# Designing an antibody against a Dyadobacter plasmid stabilization protein

Target, plasmid stabilization protein from Dyadobacter (residues unprefixed): MALKIIWSPRALDNFQNVIAYLEESWDEQVIRTFVKRTEKIIKIVAEHPEIFRLVSKKRQIREAVITKHNLLIYKATDTHILLLAIFDTRQHPRRKRIF

Starting Fv (heavy chain H:, light chain L:, each numbered sequentially): VH: QVQLQQSAAELARPGASVKMSCKASGYIFAVFLMHWIKQRPGQGLEWIGYIFPAFGHTEYNQKFRDKTTLTADKSSSTAYMQLSSLTSEDSAVYYCARRRNARGAFDYWGQGTLVTVSA VL: QAVVTQESALTTSPGETVTLTCRSSTGAVIENNYVNWVQEKPDHLFTGLIGGTSNRRPGVPARFSGSLIGDKAALTITGAQTEDEAIYFCALRPFFVMVFGGGTKLTVL

Structure prediction before any mutation:
């Protein structure tokens, strides 16, 4: 049974910033591909919350690859998946440690 | 060319429900938040909430959480807002509006849907 | 619960510089409040001017600028024009939800 997805404000802002970047720099198809990959990863996380790599065992925070440049950071609880952030892997390697 | 076309004015009785629409064109509807905003006559603006159509994620102003339901249909690029248990306080013009991201202005506005609640 | 406060009315003249302010009851206005400025002209004509405190929408005249001044957000119109007569709303996120101010009616005489 799939857990309910909750978007944190940070994750939502991160996603919107990626879309804005892609809109300025790339065509519509790149945007649609990014969205489809994100939907697919979120579906997998909702159905199999423990499938992706732990980045904090204490806080039960995990990461999933959306693209080579974007990681989805999330936490699973008993009832919900909390989407915490979408990181750009080339620009902000240290921000993963904050979780 | 970006457009937000809202549905026609609604006339309703107290206690009824209304559902209005906001049809988007000229951009990728699913990937931008659609905000809903209330304006009563002679009063300022109240933020109702938003929907993220790609994922069905919504956030509500607490004042409106029990009053409103936000939905979206990605295939028709249409956002919906339902108001339930109408009272005279719900008589207002309701707008849909879009921002590009958290740092963007509200760059596109619908023309508004007038809701009139009268006995 | 948060209250966003704006001047109710301001009067200026063509060519003058006028500053509208936007205050939050929850504390100082900061960049992470993502302040928006919206213009309303007669017959419910809404135009977004500024997002993210200072990011002017393309096509908005350069005379409009947004900033933080002290603990408030500000919209400055440098060299006001008669067509700038309008109601100006700010909106911000003091926490995770957006709150509009009451709006400032700007008169340009």
């Amino acid at each position: 049974m799939a857990l309910k997805i909750i978007w944190s404000p940070r994750a939502l802002d991160n996603f919107q910033n990626v879309i804005a970047y892609l809109e300025e720099s790339w065509d519509e198809q790149v945007i649609r591909t990014f969205v489809k990959r994100t939907e697919k990863i979120i579906k997998i996380v909702a159905e199999h919350p423990e499938i992706f790599r732990l980045v904090s065992k204490k806080r039960q925070i995990r990461e999933a690859v959306i693209t080579k440049h974007n990681l989805l950071i999330y936490k699973a609880t008993d009832t919900h998946i909390l989407l915490l952030a979408i990181f750009d892997t080339r620009q902000h390697p240290r921000r993963k440690r904050i979780f | 060319q970006v457009q937000l076309q809202q549905s026609a004015a609604e006339l309703a009785r107290p206690g009824a429900s209304v559902k209005m629409s906001c049809k988007a064109s000229g951009y990728i509807f699913a990937v931008f938040l659609m905000h809903w905003i209330k304006q009563r006559p002679g009063q300022g603006l109240e933020w109702i909430g938003y929907i993220f159509p790609a994922f069905g994620h919504t956030e509500y102003n607490q004042k409106f959480r029990d009053k409103t339901t936000l939905t979206a249909d990605k295939s028709s690029s249409t956002a919906y807002m339902q108001l339930s248990s109408l009272t005279s306080e719900d008589s207002a013009v309701y707008y849909c509006a879009r921002r590009r991201n958290a740092r963007g202005a509200f760059d596109y506005w619908g023309q508004g849907t007038l809701v009139t609640v009268s006995a | 619960q948060a209250v966003v406060t704006q001047e109710s009315a301001l009067t200026t003249s063509p060519g003058e510089t006028v500053t509208l302010t936007c205050r939050s009851s929850t504390g100082a206005v900061i960049e992470n409040n993502y302040v928006n400025w919206v213009q309303e002209k007669p017959d419910h004509l809404f135009t977004g001017l500024i997002g993210g405190t200072s990011n002017r929408r393309p096509g908005v005249p350069a005379r409009f600028s947004g900033s933080l001044i002290g603990d408030k957000a500000a919209l400055t119109i440098t060299g006001a024009q008669t067509e700038d007569e309008a109601i100006y709303f700010c909106a911000l996120r003091p926490f995770f939800v957006m709150v509009f101010g009451g709006g400032t009616k700007l008169t340009v005489l």

All structures and binding changes here are computed, not measured.

## Mutant 1

Problem: In CDR-L3, L:P94 has no steady contact and L:F96 rests on P9. Is L:P94E with L:F96H predicted to bind more strongly, more weakly or no differently?

Solution: More strongly, so this becomes the reference. L:H96 keeps P9 and hydrogen-bonds to the W7 backbone, while L:F95 gains P9. L:E94 makes no lasting contact, so the polar histidine ring is the likelier contributor.

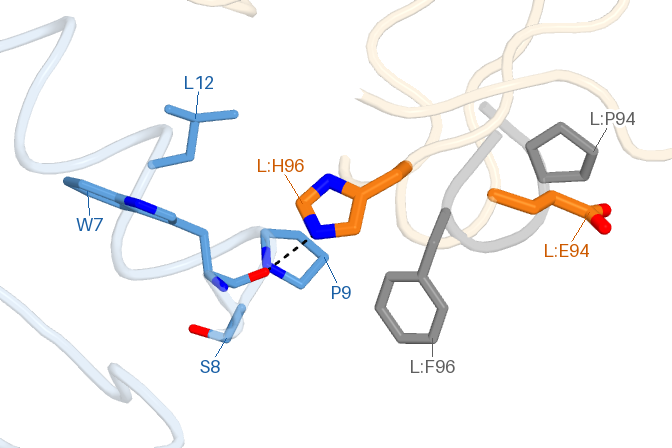
L:F96H and L:P94E near W7, S8, P9 and L12, with old side chains gray, new ones orange and target residues blue. These views use one predicted model apiece and draw its polar contacts as dashes; only those that persist from model to model count as bonds in the text.

## Mutant 2

Problem: In CDR-H1, H:V31 touches Q16, I19, I31 and V35, and H:F32 touches I19 and E23. What is the expected effect of H:V31I with H:F32H?

Solution: Essentially none; the reference stays. H:H32 hydrogen-bonds to E23, but H:I31 retains only I19 and I31, so gains and losses may cancel.

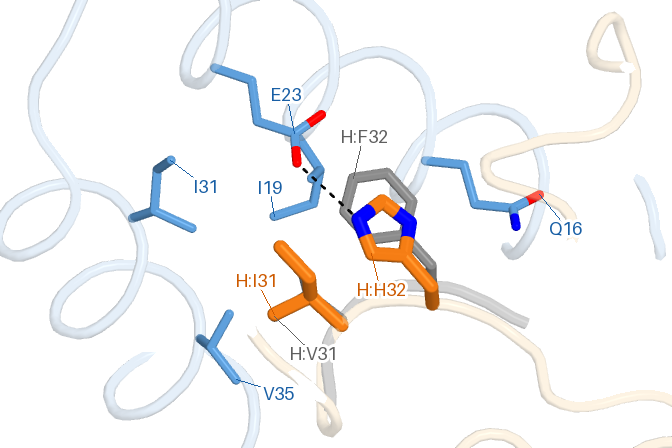
H:V31I and H:F32H near I19, E23, I31 and V35.

## Mutant 3

Problem: H:F55 (CDR-H2) contacts W7, F15, T38, E39 and I42. H:R100 (CDR-H3) contacts A20 and pairs with E24. Is H:F55A with H:R100S predicted to be better, worse or the same?

Solution: Far worse. Both small replacements only graze the target, and the salt bridge from framework H:K74 to E39 disappears. Vacating the largely hydrophobic patch under H:F55 is probably costly.

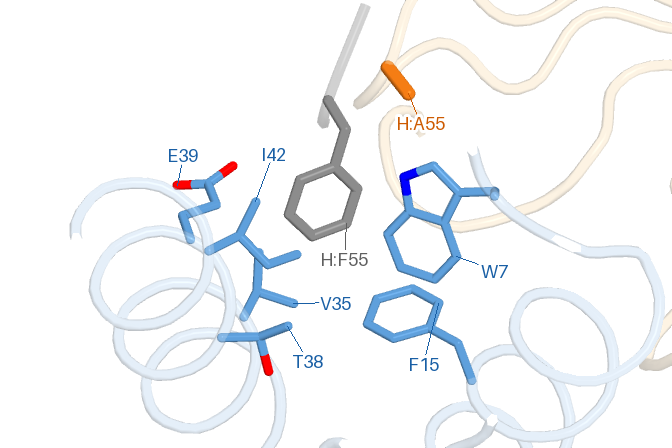
H:F55A near W7, F15 and I42.

## Mutant 4

Problem: H:F55 covers that patch, H:R100 pairs with E24, and L:F95 touches P9. Do H:F55M, H:R100D and L:F95Y diminish predicted binding?

Solution: No, it is about level; the reference stays. H:M55 keeps the patch except I42, L:Y95 keeps P9, and H:D100 disengages. Flexible, nonpolar methionine seems a workable substitute, and the arginine appears dispensable here.

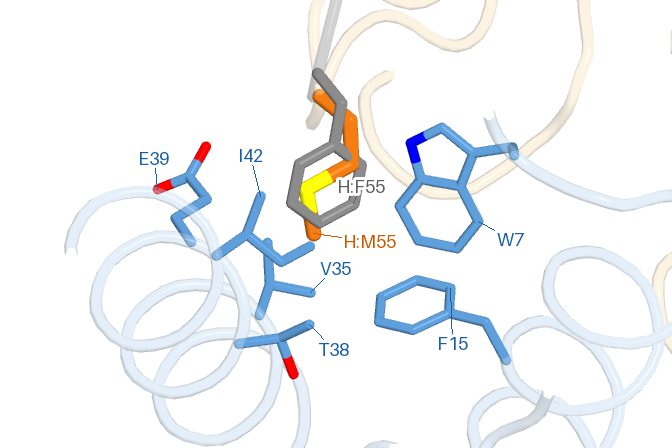
H:F55M near W7, F15, T38 and E39.

## Mutant 5

Problem: H:I28 (CDR-H1) lies against E28 and I31, and H:F55 spans its patch. Which way does predicted binding move with H:I28M and H:F55N?

Solution: Downward. H:M28 adds R32, but H:N55 merely brushes W7 and E39, and H:F52 loses W7 and L12. A short polar amide probably covers this surface poorly.

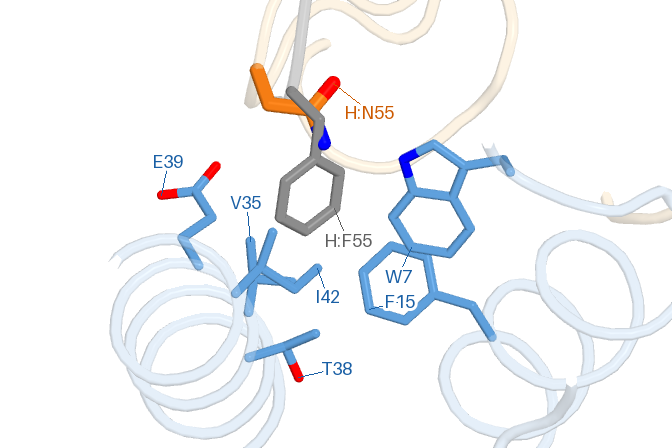
H:F55N near W7, F15 and E39.

## Mutant 6

Problem: H:F52 (CDR-H2) contacts W7, L12 and F15. H:A54 skims V35 and E39, and H:A102 (CDR-H3) skims D13. Classify H:F52Y, H:A54N and H:A102R together: predicted stronger, weaker or unchanged?

Solution: Much weaker. H:Y52 trades W7 for Q16, H:N54 hydrogen-bonds to E39, and H:R102 bonds to D13 and the P9 backbone. Lost packing, including H:F32 on I19 and H:L33 on L12, may outweigh these polar gains.

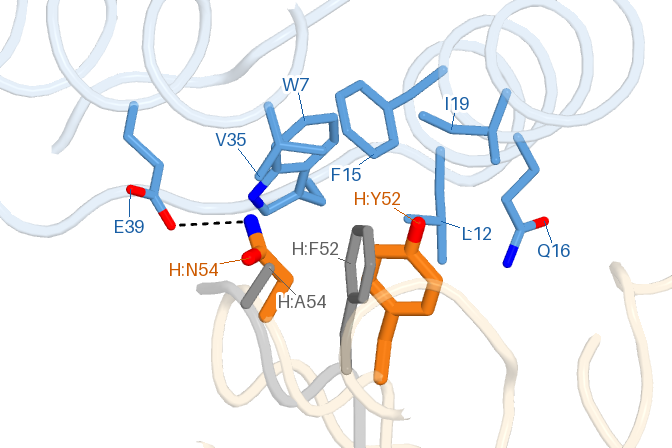
H:F52Y and H:A54N near W7, L12, F15 and E39.

## Mutant 7

Problem: H:F55 fills its patch, H:A102 skims D13, and L:F95 touches P9. What should we expect from H:F55L, H:A102F and L:F95Y?

Solution: Greatly diminished predicted binding. H:L55 keeps only W7 and F15, L:Y95 keeps P9, and H:F102 meets L12 while H:L33 loses it. Leucine's shorter reach or crowding by the new phenylalanine could be responsible.

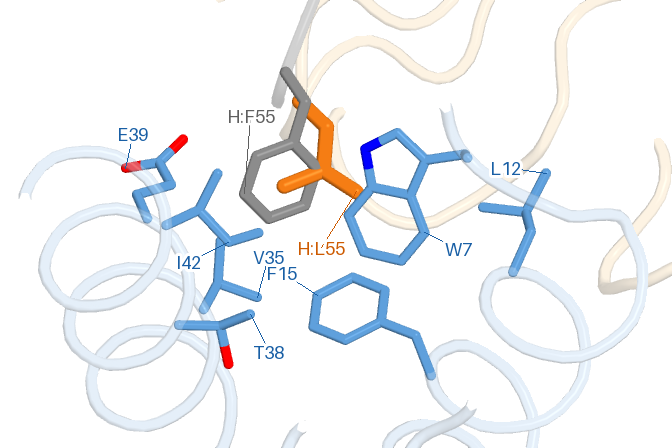
H:F55L near W7, F15 and I42.

## Mutant 8

Problem: H:F32 touches I19 and E23, H:N101 touches Q16 and hydrogen-bonds to N17, and H:A102 skims D13. With H:F32H, H:N101I and H:A102P, is predicted binding better, worse or the same?

Solution: Better; this is the new reference. H:H32 hydrogen-bonds to E23, H:I101 makes only glancing contact, and H:P102 nestles against D13, Q16 and N17. L:Y34 gains a hydrogen bond to D13. Proline may brace CDR-H3 against this helix, though no mutation is tested alone.

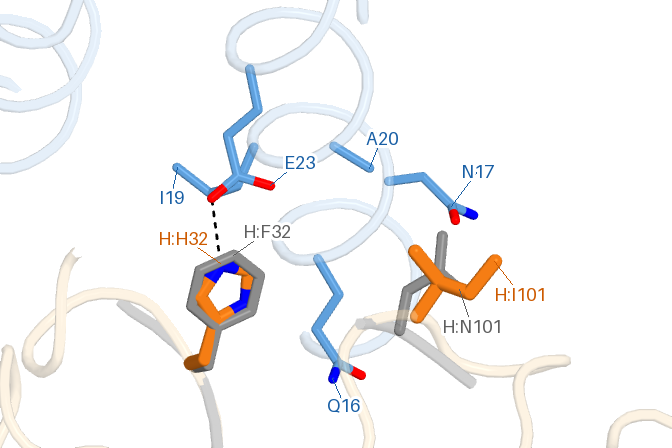
H:N101I and H:F32H near Q16, N17, I19 and E23.

## Mutant 9

Problem: H:F55 covers its patch, H:R100 now pairs with E23, and H:P102 contacts D13, Q16 and N17. Is predicted binding diminished by H:F55Y, H:R100Y and H:P102I?

Solution: Yes, sharply. H:Y55 loses I42 but hydrogen-bonds to the V35 backbone, H:Y100 bonds to E23, and H:I102 loses N17. Hydrogen bonds from L:Y34 and L:H96 vanish, suggesting the larger side chains unsettle the light chain's fit.

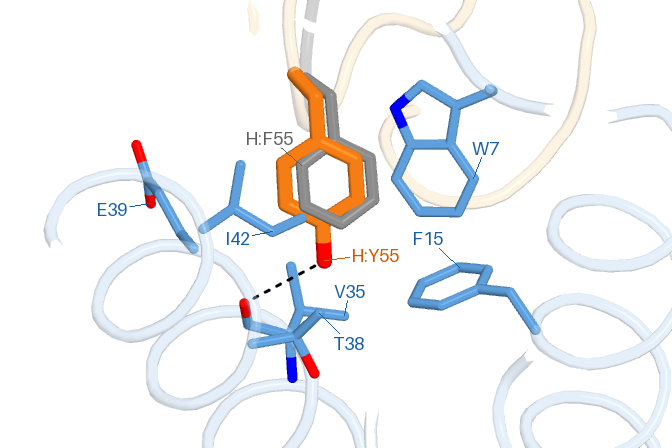
H:F55Y near W7, V35 and I42.

## Mutant 10

Problem: H:V31 contacts I19, I31 and V35, and H:R100 pairs with E23. In which direction do H:V31M and H:R100H shift predicted binding?

Solution: Downward. H:M31 exchanges I19 for R32, and H:H100 touches A20 and hydrogen-bonds to E23. Compact valine may fit better, or the lost charge pairing may matter in this reference.

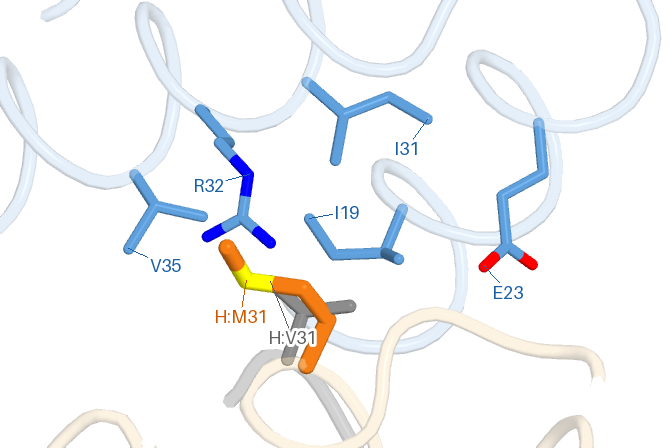
H:V31M near I19, I31, R32 and V35.

## Mutant 11

Problem: H:V31 touches I19, I31 and V35, H:L33 touches L12 and Q16, and L:F95 touches P9. Sort H:V31M with H:L33M and L:F95I: predicted stronger, weaker or unchanged?

Solution: Much weaker. All these contacts persist and H:M31 adds R32, so the contacts do not explain the drop.

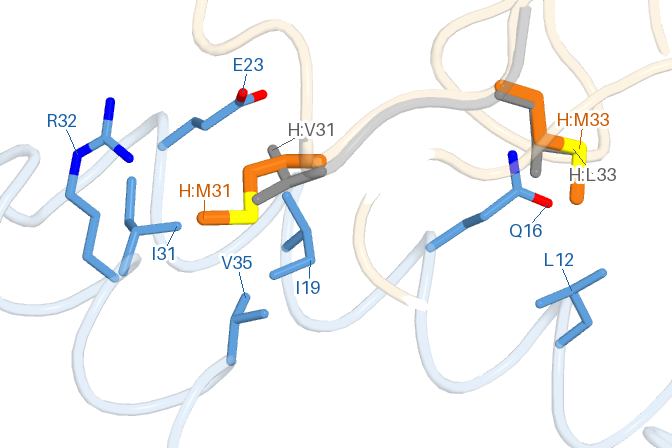
H:V31M and H:L33M near L12, Q16, I19 and V35.

## Mutant 12

Problem: H:P102 contacts D13, Q16 and N17, while L:H96 touches P9 and bonds to the W7 backbone. What is the expected effect of H:P102N with L:H96W?

Solution: Binding is expected to diminish. H:N102 hydrogen-bonds to D13 but lacks proline's packing. L:W96 lies on S8 and P9 without the backbone bond. Either loss could account for it.

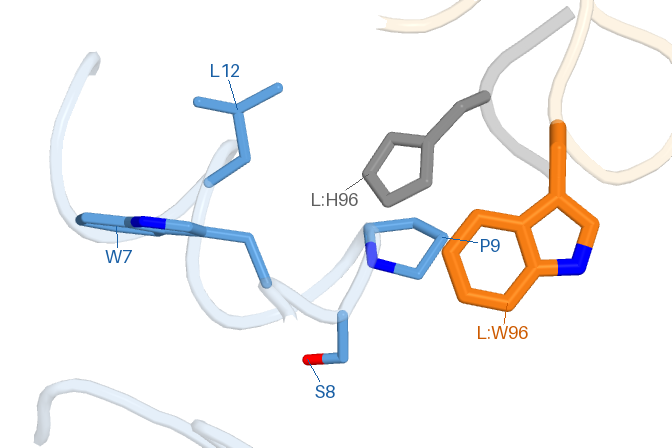
L:H96W near W7, S8 and P9.

## Mutant 13

Problem: H:R100 pairs with E23, H:P102 lies against the helix, and L:F95 touches P9. Is H:R100N with H:P102E and L:F95Y predicted to be better, worse or the same?

Solution: Worse. H:N100 disengages, L:Y95 keeps P9, and H:E102 sits on A20 close to E24, where like charges probably repel. H:V31 also loses I31 and V35.

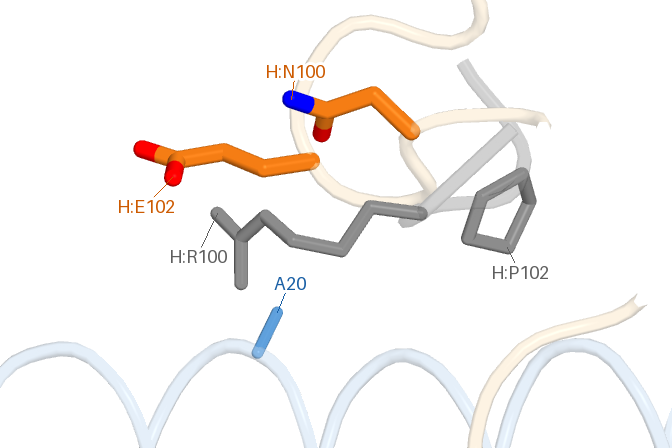
H:P102E and H:R100N near A20, with the old binder laid onto the new pose.

## Mutant 14

Problem: H:R100 and L:R93 (CDR-L3) form salt bridges with E23 and D13, respectively. Do H:R100Y and L:R93Y diminish predicted binding?

Solution: Yes. H:Y100 touches A20 and hydrogen-bonds to E23, but L:Y93 only brushes P9, and L:Y34 releases D13. Neutral rings probably complement these acids less well.

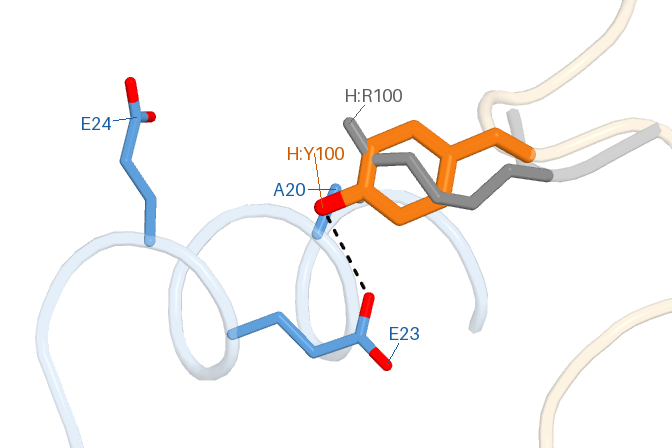
H:R100Y near A20, E23 and E24.

## Mutant 15

Problem: H:I28 contacts E28 and I31, and L:F95 contacts P9. Which way, if any, does predicted binding move with H:I28L and L:F95G?

Solution: Neither way; the reference stays. H:L28 keeps the same partners, L:G95 hardly reaches P9, and L:H96 gains L12. The lost ring appears unnecessary here.

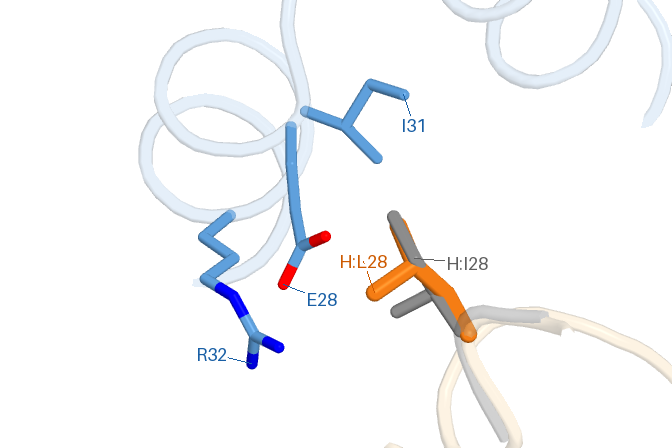
H:I28L near E28, I31 and R32.

## Mutant 16

Problem: H:F55 covers its patch, and L:Y34 (CDR-L1) hydrogen-bonds to D13. Is H:F55H with L:Y34K a predicted stronger, weaker or unchanged binder?

Solution: Weaker. H:H55 bonds to the V35 backbone but loses I42, and H:F52 loses L12. L:K34 scarcely reaches D13, suggesting that opposite charge needs suitable geometry to help.

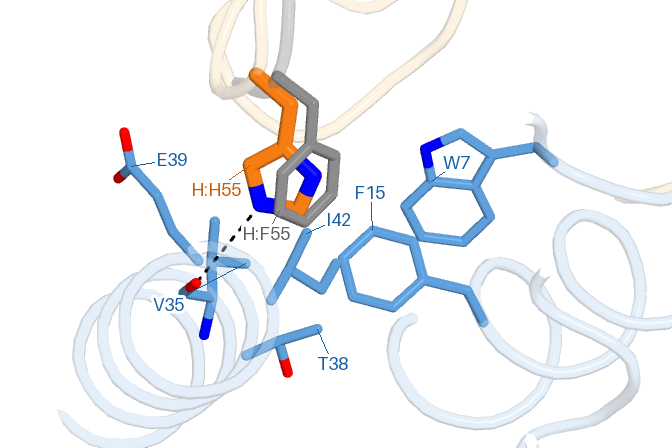
H:F55H near W7, F15, V35 and I42.

## What this target wants

Mutant 8 is predicted best overall, carrying L:P94E, L:F96H, H:F32H, H:N101I and H:A102P.

Final sequence: VH: QVQLQQSAAELARPGASVKMSCKASGYIFAVHLMHWIKQRPGQGLEWIGYIFPAFGHTEYNQKFRDKTTLTADKSSSTAYMQLSSLTSEDSAVYYCARRRIPRGAFDYWGQGTLVTVSA VL: QAVVTQESALTTSPGETVTLTCRSSTGAVIENNYVNWVQEKPDHLFTGLIGGTSNRRPGVPARFSGSLIGDKAALTITGAQTEDEAIYFCALREFHVMVFGGGTKLTVL

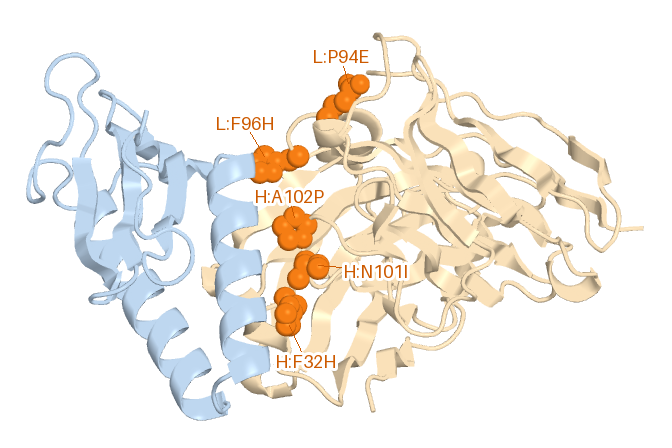
The final complex, with target pale blue, binder pale orange and changed side chains as orange spheres.

The predictions favor a nonpolar core: H:F55 across W7, F15 and I42, H:F52 and H:L33 on L12, and compact H:V31 among I19, I31 and V35. Around it, they favor H:P102 against the helix, H:H32 and H:R100 facing E23, L:R93 and L:Y34 facing D13, and L:H96 bonding to the W7 backbone. H:I28 and L:F95 tolerate some change, as does H:R100 in the earlier reference.

They disfavor small or polar replacements for H:F55, methionine for H:V31, and bulky or acidic residues in place of H:P102. Because mutations always come in groups, these individual preferences remain inferences.